# A helical minibinder for ribosomal protein bL9

The target, large ribosomal subunit protein bL9 from Mycoplasmopsis pulmonis: MKLILIKDCPSGKANTIVEVSDGYAKNFLIPRKFAIAYTEENAKKLKQKLEQEKLDFSLKTKEFLELKEKLEKLKLTFKLKASLDKNHKLETHHSISAKKLLERLHELGFDLPKHSIEKVHLNLIGINHVNVKLFDKIVAKLTVVIEADV

The starting binder, 94 residues long: VSLRELVENAVQAFTFALLRGGEKAEESYRYRREYLEESEPKLPPREQRLLRRFMRKFREYFREGMRAESEEERFRLIEELKREAEEVLREAEQ

This is the structural model for those sequences.
């Protein structure tokens, strides 16, 4: 029996056409909504869906490349309280977290998901760089400047 | 904050909101709308009128984007808002 898979399963990948036994199709895959029966109409709809998804992916890629360029021009500045240690070197008392970075970015119009920046604790005075995951393989290098507040 | 920063940041927020969709989109939109409303009185009168014009399109296009049935329509609305932003900023320089 020829099927169009809706979900990944041992018989194949989602959005592919497979042939399986009639019993397996009718008693397991179709009732559990892992697949639908192959028809020319369903195959045409699948082709149209896949073409639309490719277009959507291309348009998203374009938008996120533009946003990457804007993000890479940013210089986010934070002040951390610092004091001298035993060796007369500046030591910060706190750190800048991924959450704090995301909050600042949200204020600037970059409303990113929580997992866009991996867990970090920035405490080094001067220039720091953080990776921001945008879409697919698109990653922006964010510049964070930490200043001492003595 | 300048009119340019306000308008450009709003386009970025709009883009993210429409690409996310759902309840997160409404939250992002509300935050940005309120930020723009709060910032408007701090601008010169001519720029206030330009920002209000931009904000009308911002609201209109967001409502259309939330009703949109396809990603292509959402991308079209993003491009239309970018064009309105460019027009508003161009007029501000005159």
């Amino acid at each position: 029996m020829k099927l169009i898979l809706i979900k990944d399963c041992p018989s194949g990948k989602a959005n592919t056409i497979v042939e399986v036994s009639d019993g397996y199709a009718k008693n397991f895959l179709i009732p559990r909504k892992f697949a639908i029966a192959y028809t020319e109409e369903n195959a045409k709809k699948l082709k149209q869906k896949l073409e639309q998804e490719k277009l959507d992916f291309s348009l998203k890629t374009k938008e996120f490349l533009e946003l990457k360029e804007k993000l890479e021009k940013l210089k986010l500045t934070f002040k951390l309280k610092a004091s001298l240690d035993k060796n007369h070197k500046l030591e910060t008392h706190h750190s800048i977290s991924a959450k704090k970075l995301l909050e600042r970015l949200h204020e600037l119009g970059f409303d990113l998901p929580k997992h866009s920046i991996e867990k970090v604790h920035l405490n080094l005075i001067g220039i720091n760089h953080v990776n921001v995951k945008l879409f697919d393989k698109i990653v922006a290098k964010l510049t964070v400047v930490i200043e001492a507040d003595v | 904050v300048s009119l340019r920063e306000l308008v450009e940041n709003a386009v970025q927020a709009f883009t993210f909101a429409l690409l996310r969709g759902g309840e997160k989109a409404e939250e992002s939109y509300r935050y940005r709308r309120e930020y723009l409303e709060e910032s408007e009185p701090k601008l010169p009168p001519r720029e206030q009128r330009l920002l209000r014009r931009f904000m009308r399109k911002f609201r209109e296009y967001f409502r259309e984007g939330m009703r949109a049935e396809s990603e292509e329509e959402r991308f079209r609305l993003i491009e239309e808002l970018k064009r309105e932003a460019e027009e508003v900023l161009r007029e501000a320089e005159q």

The site spans a target helix carrying D56, L59, K60, E63, F64, L67 and K70, a second helical stretch with H106, E107 and L108, and the loop from G109 to P113. Binder helices 1, 2 and 4 face it. All structures and binding effects here are model predictions, not experimental findings. Each candidate is made from the running best and compared with it.

## The binder's loop and its flanking contacts

Binder S70 sits in a loop without lasting target contact. Is the S70->T version predicted to bind better than the running best? No, they are on par, and the starting design stays. T70 also makes no steady contact, so its extra methyl group probably has little to act on.

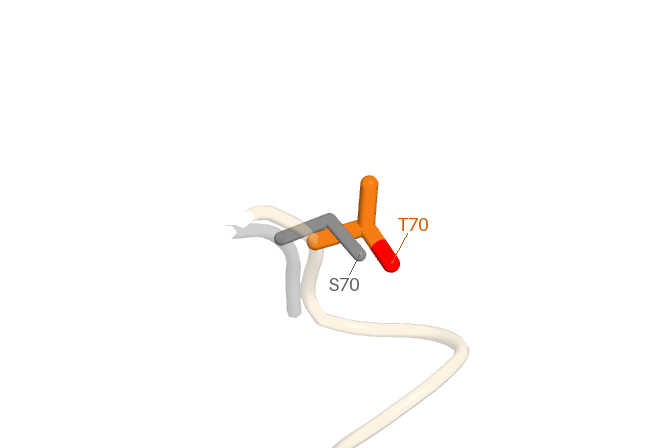
S70->T, with no target residue near enough to draw; close-ups show old side chains in gray, new ones in orange and target residues in blue. Dashes in these pictures mark polar contacts in a single prediction; the description keeps to bonds found in a majority of the models.

Binder L19 rests against target K60 and F64, Y31 lies on H106, and I78 grazes E63. Is predicted binding impaired by L19->F/Y31->M/I78->L? Yes, severely. The candidate has no reliable placement, and the blame cannot be divided among mutations in three different helices.

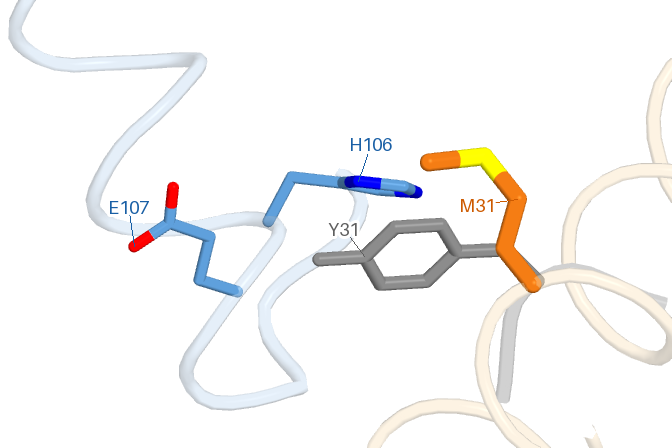
Y31->M near target H106 and E107, overlaid on the earlier design's pose.

Binder R32 hydrogen-bonds to the backbone of target H106 and E107, while E71 touches D56 and E72 touches Q52 and L55. Is modelled binding better after R32->Q/E71->K/E72->Q, or not? It is much worse, and the pose becomes uncertain. Glutamine may be too short to replace arginine's bonds, but the charge changes on helix 4 could also matter.

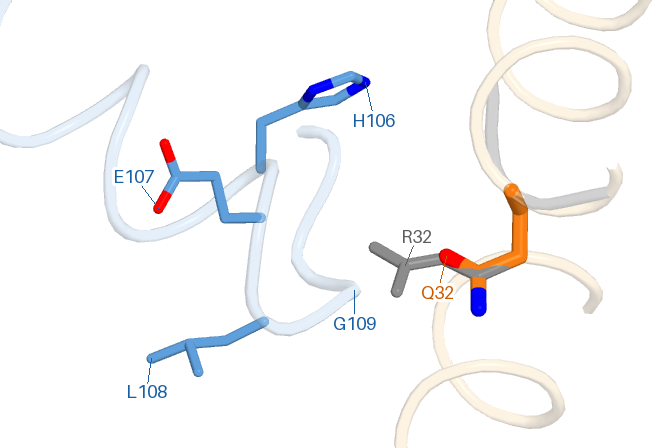
R32->Q near target H106 to G109, overlaid on the earlier design's pose.

Binder R20 forms a salt bridge with target D111 and hydrogen-bonds to its backbone. Is the R20->Q version expected to be a better binder? No, a poorer one, with no dependable pose. Glutamine lacks both the reach and the positive charge that seem to suit this acidic spot.

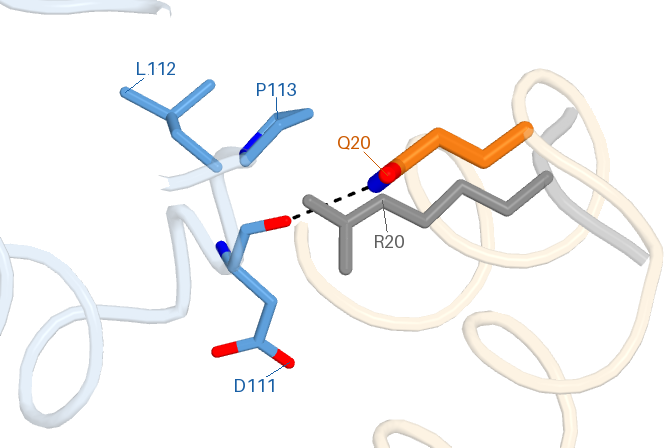
R20->Q beside target D111, L112 and P113.

Binder I78, on helix 4, only brushes target E63. Is predicted binding impaired by I78->Y? Yes, badly, and the model cannot settle on a pose. So faint a contact does not explain the loss; a bulky ring might disturb the binder's own packing.

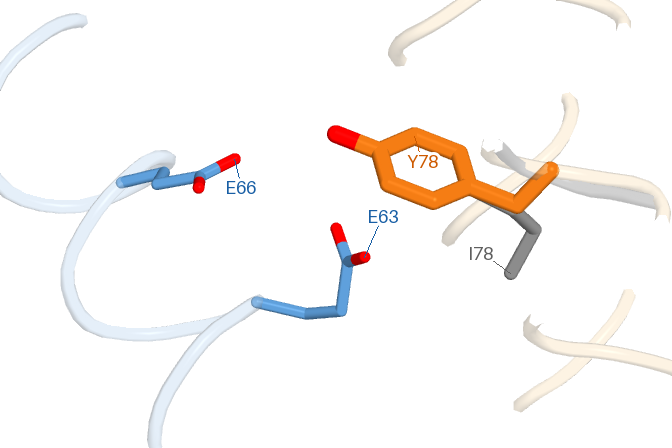
I78->Y near target E63 and E66, overlaid on the earlier design's pose.

## Around target H106, F64 and the loop

Binder Y31, on helix 2, leans on target H106. Is computed binding better after Y31->F, or not? It is far worse, and the placement is unclear. Only a hydroxyl is removed, which suggests that a polar tip matters, although the original packing contact does not show why.

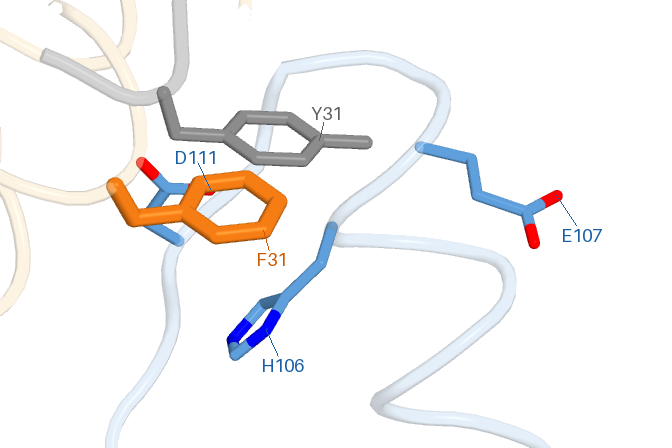
Y31->F beside target H106, E107 and D111.

Binder L19, on helix 1, covers target K60 and F64. Is the L19->N version predicted to beat the running best? No, it is a much poorer binder, without a trustworthy pose. A polar amide is probably a bad partner for the phenylalanine ring and the lysine's hydrocarbon stem.

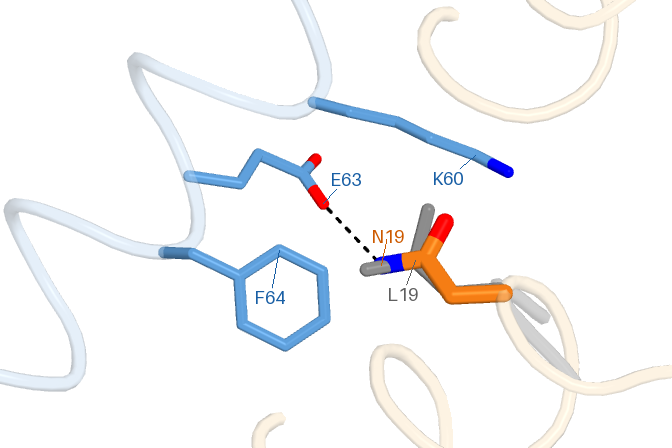
L19->N beside target K60, E63 and F64.

Binder F16 sits among target F64, L67, F110, D111 and L112. Is modelled binding impaired by F16->L? Not at all; it is enhanced, and this becomes the running best. L16 keeps those partners except L67. Elsewhere, binder Q12 loses its hydrogen bond to the L108 backbone, and R20 its salt bridge. Leucine may fit this largely hydrophobic pocket more comfortably than a rigid ring, though the contacts alone do not explain the gain.

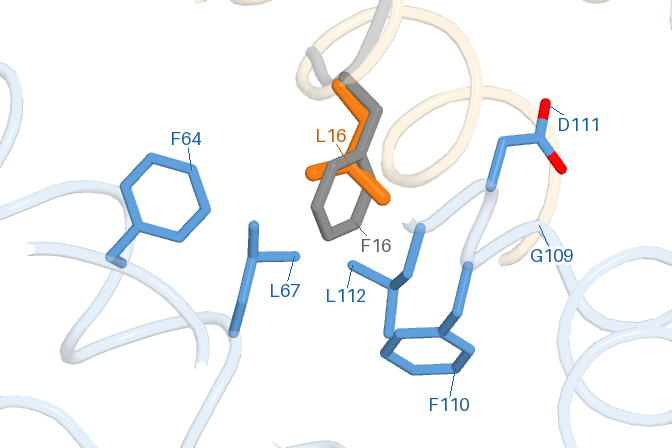
F16->L among target F64, L67 and G109 to L112.

## Helix 4 and the edge near target E107

Binder L81, on helix 4, has no persistent target contact. Is predicted binding better after L81->Y, or not? It is much worse, with no convincing pose. The interface offers no explanation, but tyrosine could crowd the binder's helices.

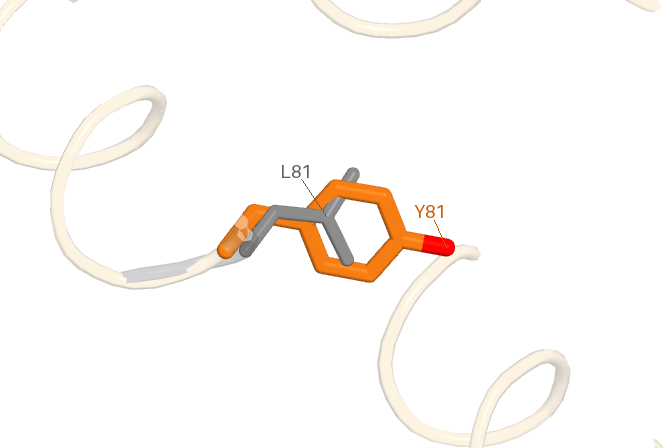
L81->Y overlaid on the earlier design's pose, with no target residue near enough to draw.

Binder R32 reaches the backbone of target H106 and E107. Is the R32->H version expected to bind better? No, far more poorly, and its position on the target is unresolved. Histidine is shorter and mostly neutral, so it probably cannot match arginine's hydrogen bonds at the end of this target helix.

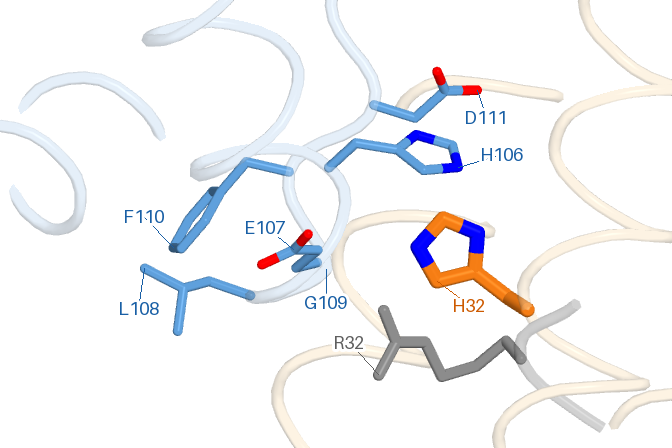
R32->H beside target H106 to D111.

Binder N9 touches target L108, Y35 has no stable contact, and E71 lies against D56. Is computed binding impaired by N9->G/Y35->F/E71->M? No, it is enhanced, and all three mutations are carried forward. G9 skims L108 and G109, F35 just reaches E107, M71 still touches D56, and binder R20 regains its salt bridge with D111. Removing a negative charge beside D56 may help, as may extra room near L108, but no mutation can be credited individually.

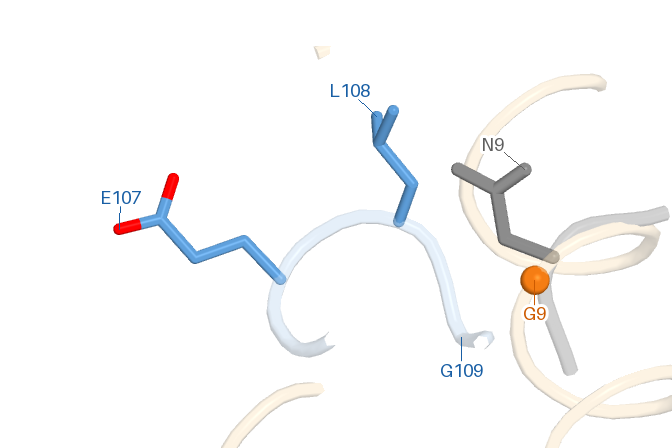
N9->G beside target E107, L108 and G109.

## Across the middle of the interface

Binder L16 fills the pocket by target F64, F110, D111 and L112, L19 meets K60 and F64, and R20 holds D111. Is predicted binding better after L16->F/L19->I/R20->M, or not? It is far worse, and no firm pose emerges. The starting design accommodates F16, so suspicion falls more on branched I19 or on M20, which lacks arginine's polar end. Neither is tested alone.

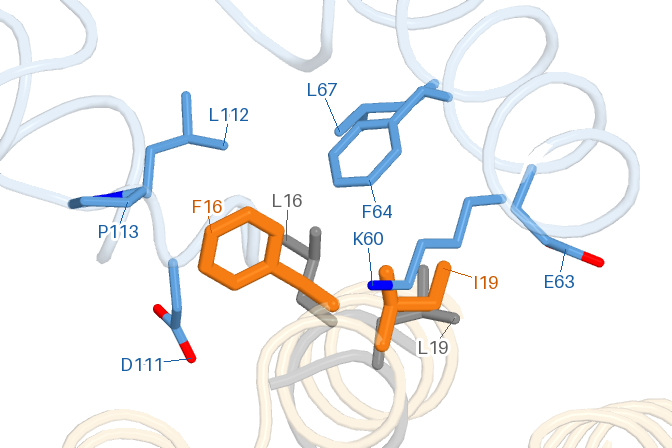
L16->F/L19->I near target K60, E63, F64, L67 and D111 to P113.

Besides L16 in its pocket, binder S28 hydrogen-bonds to target D111, and F75 spans L59, K60 and E63. Is the L16->A/S28->N/F75->H version predicted to be a better binder? No, a much poorer one that the model cannot place reliably. Alanine probably leaves the pocket underfilled, but the other mutations alter contacts too.

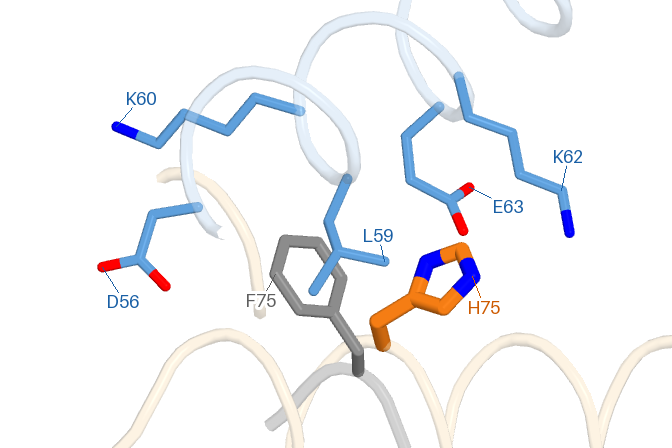
F75->H beside target D56, L59, K60, K62 and E63.

Binder L19 and F75 both lie along the target helix bearing K60, while E79 sits close to the like-charged E63. Is modelled binding impaired by L19->R/F75->D/E79->R? Yes, heavily, and the pose is in doubt. R79 could in principle complement E63, but putting charges at two hydrophobic contacts may outweigh any benefit.

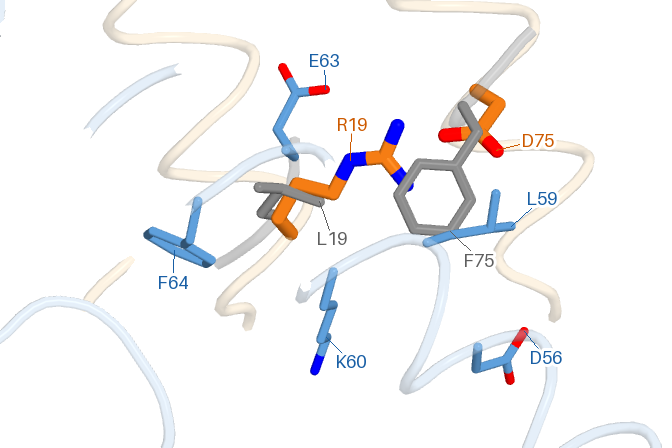
L19->R/F75->D near target D56, L59, K60, E63 and F64.

## Beside target H106, K70 and L59

Binder Y31 still lies against target H106. Is predicted binding better after Y31->R, or not? It is about the same, so tyrosine stays. R31 keeps the packing and adds a hydrogen bond to H106, while binder R20 loses its salt bridge. Alongside the phenylalanine result, this suggests that a long side chain with a polar tip suits the position.

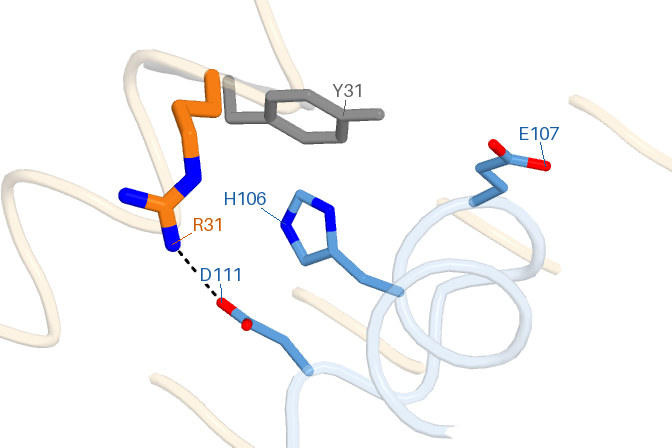
Y31->R beside target H106, E107 and D111.

Binder Q12 now touches target L67, G109 and F110 and hydrogen-bonds to K70. Is the Q12->I version expected to bind better than the running best? Yes, and it takes over that role. I12 nestles against all those residues without the hydrogen bond, and binder L16 gains contact with L67. Hydrophobic packing here appears to be worth more than the polar link.

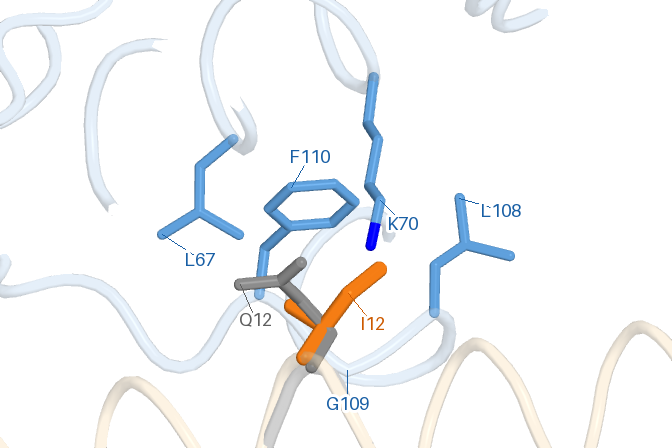
Q12->I among target L67, K70, L108, G109 and F110.

Binder F75 lies across target L59, K60 and E63. Is computed binding impaired by F75->L? No, it is preserved, and the running best keeps F75. L75 retains L59 and E63, while binder M71 picks up K60 and E72 meets L59, close to the like-charged D56. Binder I12 loses L67 and T15 loses E63. These shifts may roughly cancel.

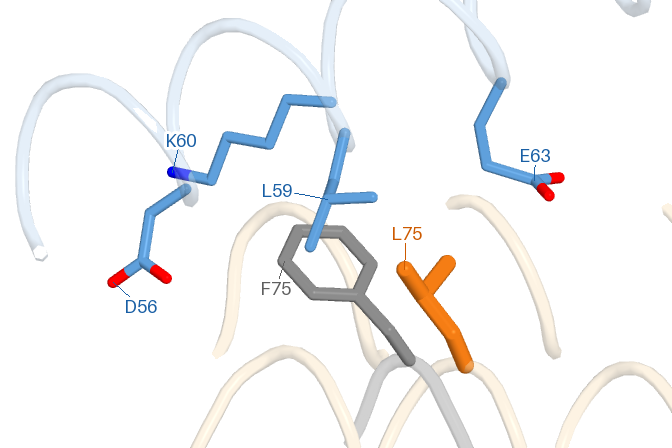
F75->L beside target D56, L59, K60 and E63.

## What the target wants

The best design overall combines N9->G/Q12->I/F16->L/Y35->F/E71->M. It has a confidently modelled interface and is predicted to bind far better than the start.

Its sequence: VSLRELVEGAVIAFTLALLRGGEKAEESYRYRREFLEESEPKLPPREQRLLRRFMRKFREYFREGMRAESMEERFRLIEELKREAEEVLREAEQ

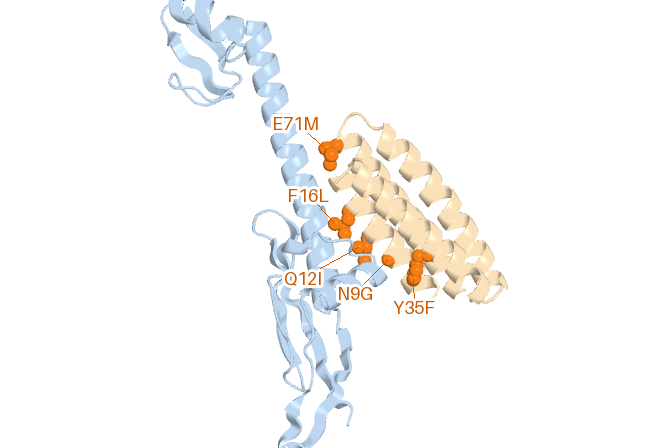
The final complex, with the target pale blue, the binder pale orange and side chains that differ from the start as orange spheres.

The predictions favor aliphatic side chains on binder helix 1: I12 against target L67 and F110, L16 between F64 and the loop, and L19 over K60 and F64. Binder A13 adds a backbone hydrogen bond to G109. On helix 4, either phenylalanine or leucine serves at position 75, and K82 pairs with target E63 and E66. G9, F35 and M71 are favored only as a group.

Around this core, the models prefer binder R20 at target D111, which S28 also bonds, and R32 at the backbone of H106 and E107. R20's salt bridge comes and goes among well-performing designs, so its backbone bond may matter more. Binder position 31 does best with tyrosine or arginine.

The predictions argue against shortening either R20 or R32, placing asparagine at 19, removing the polar tip at 31, or introducing tyrosine at 78 or 81, even though those last positions scarcely meet the target.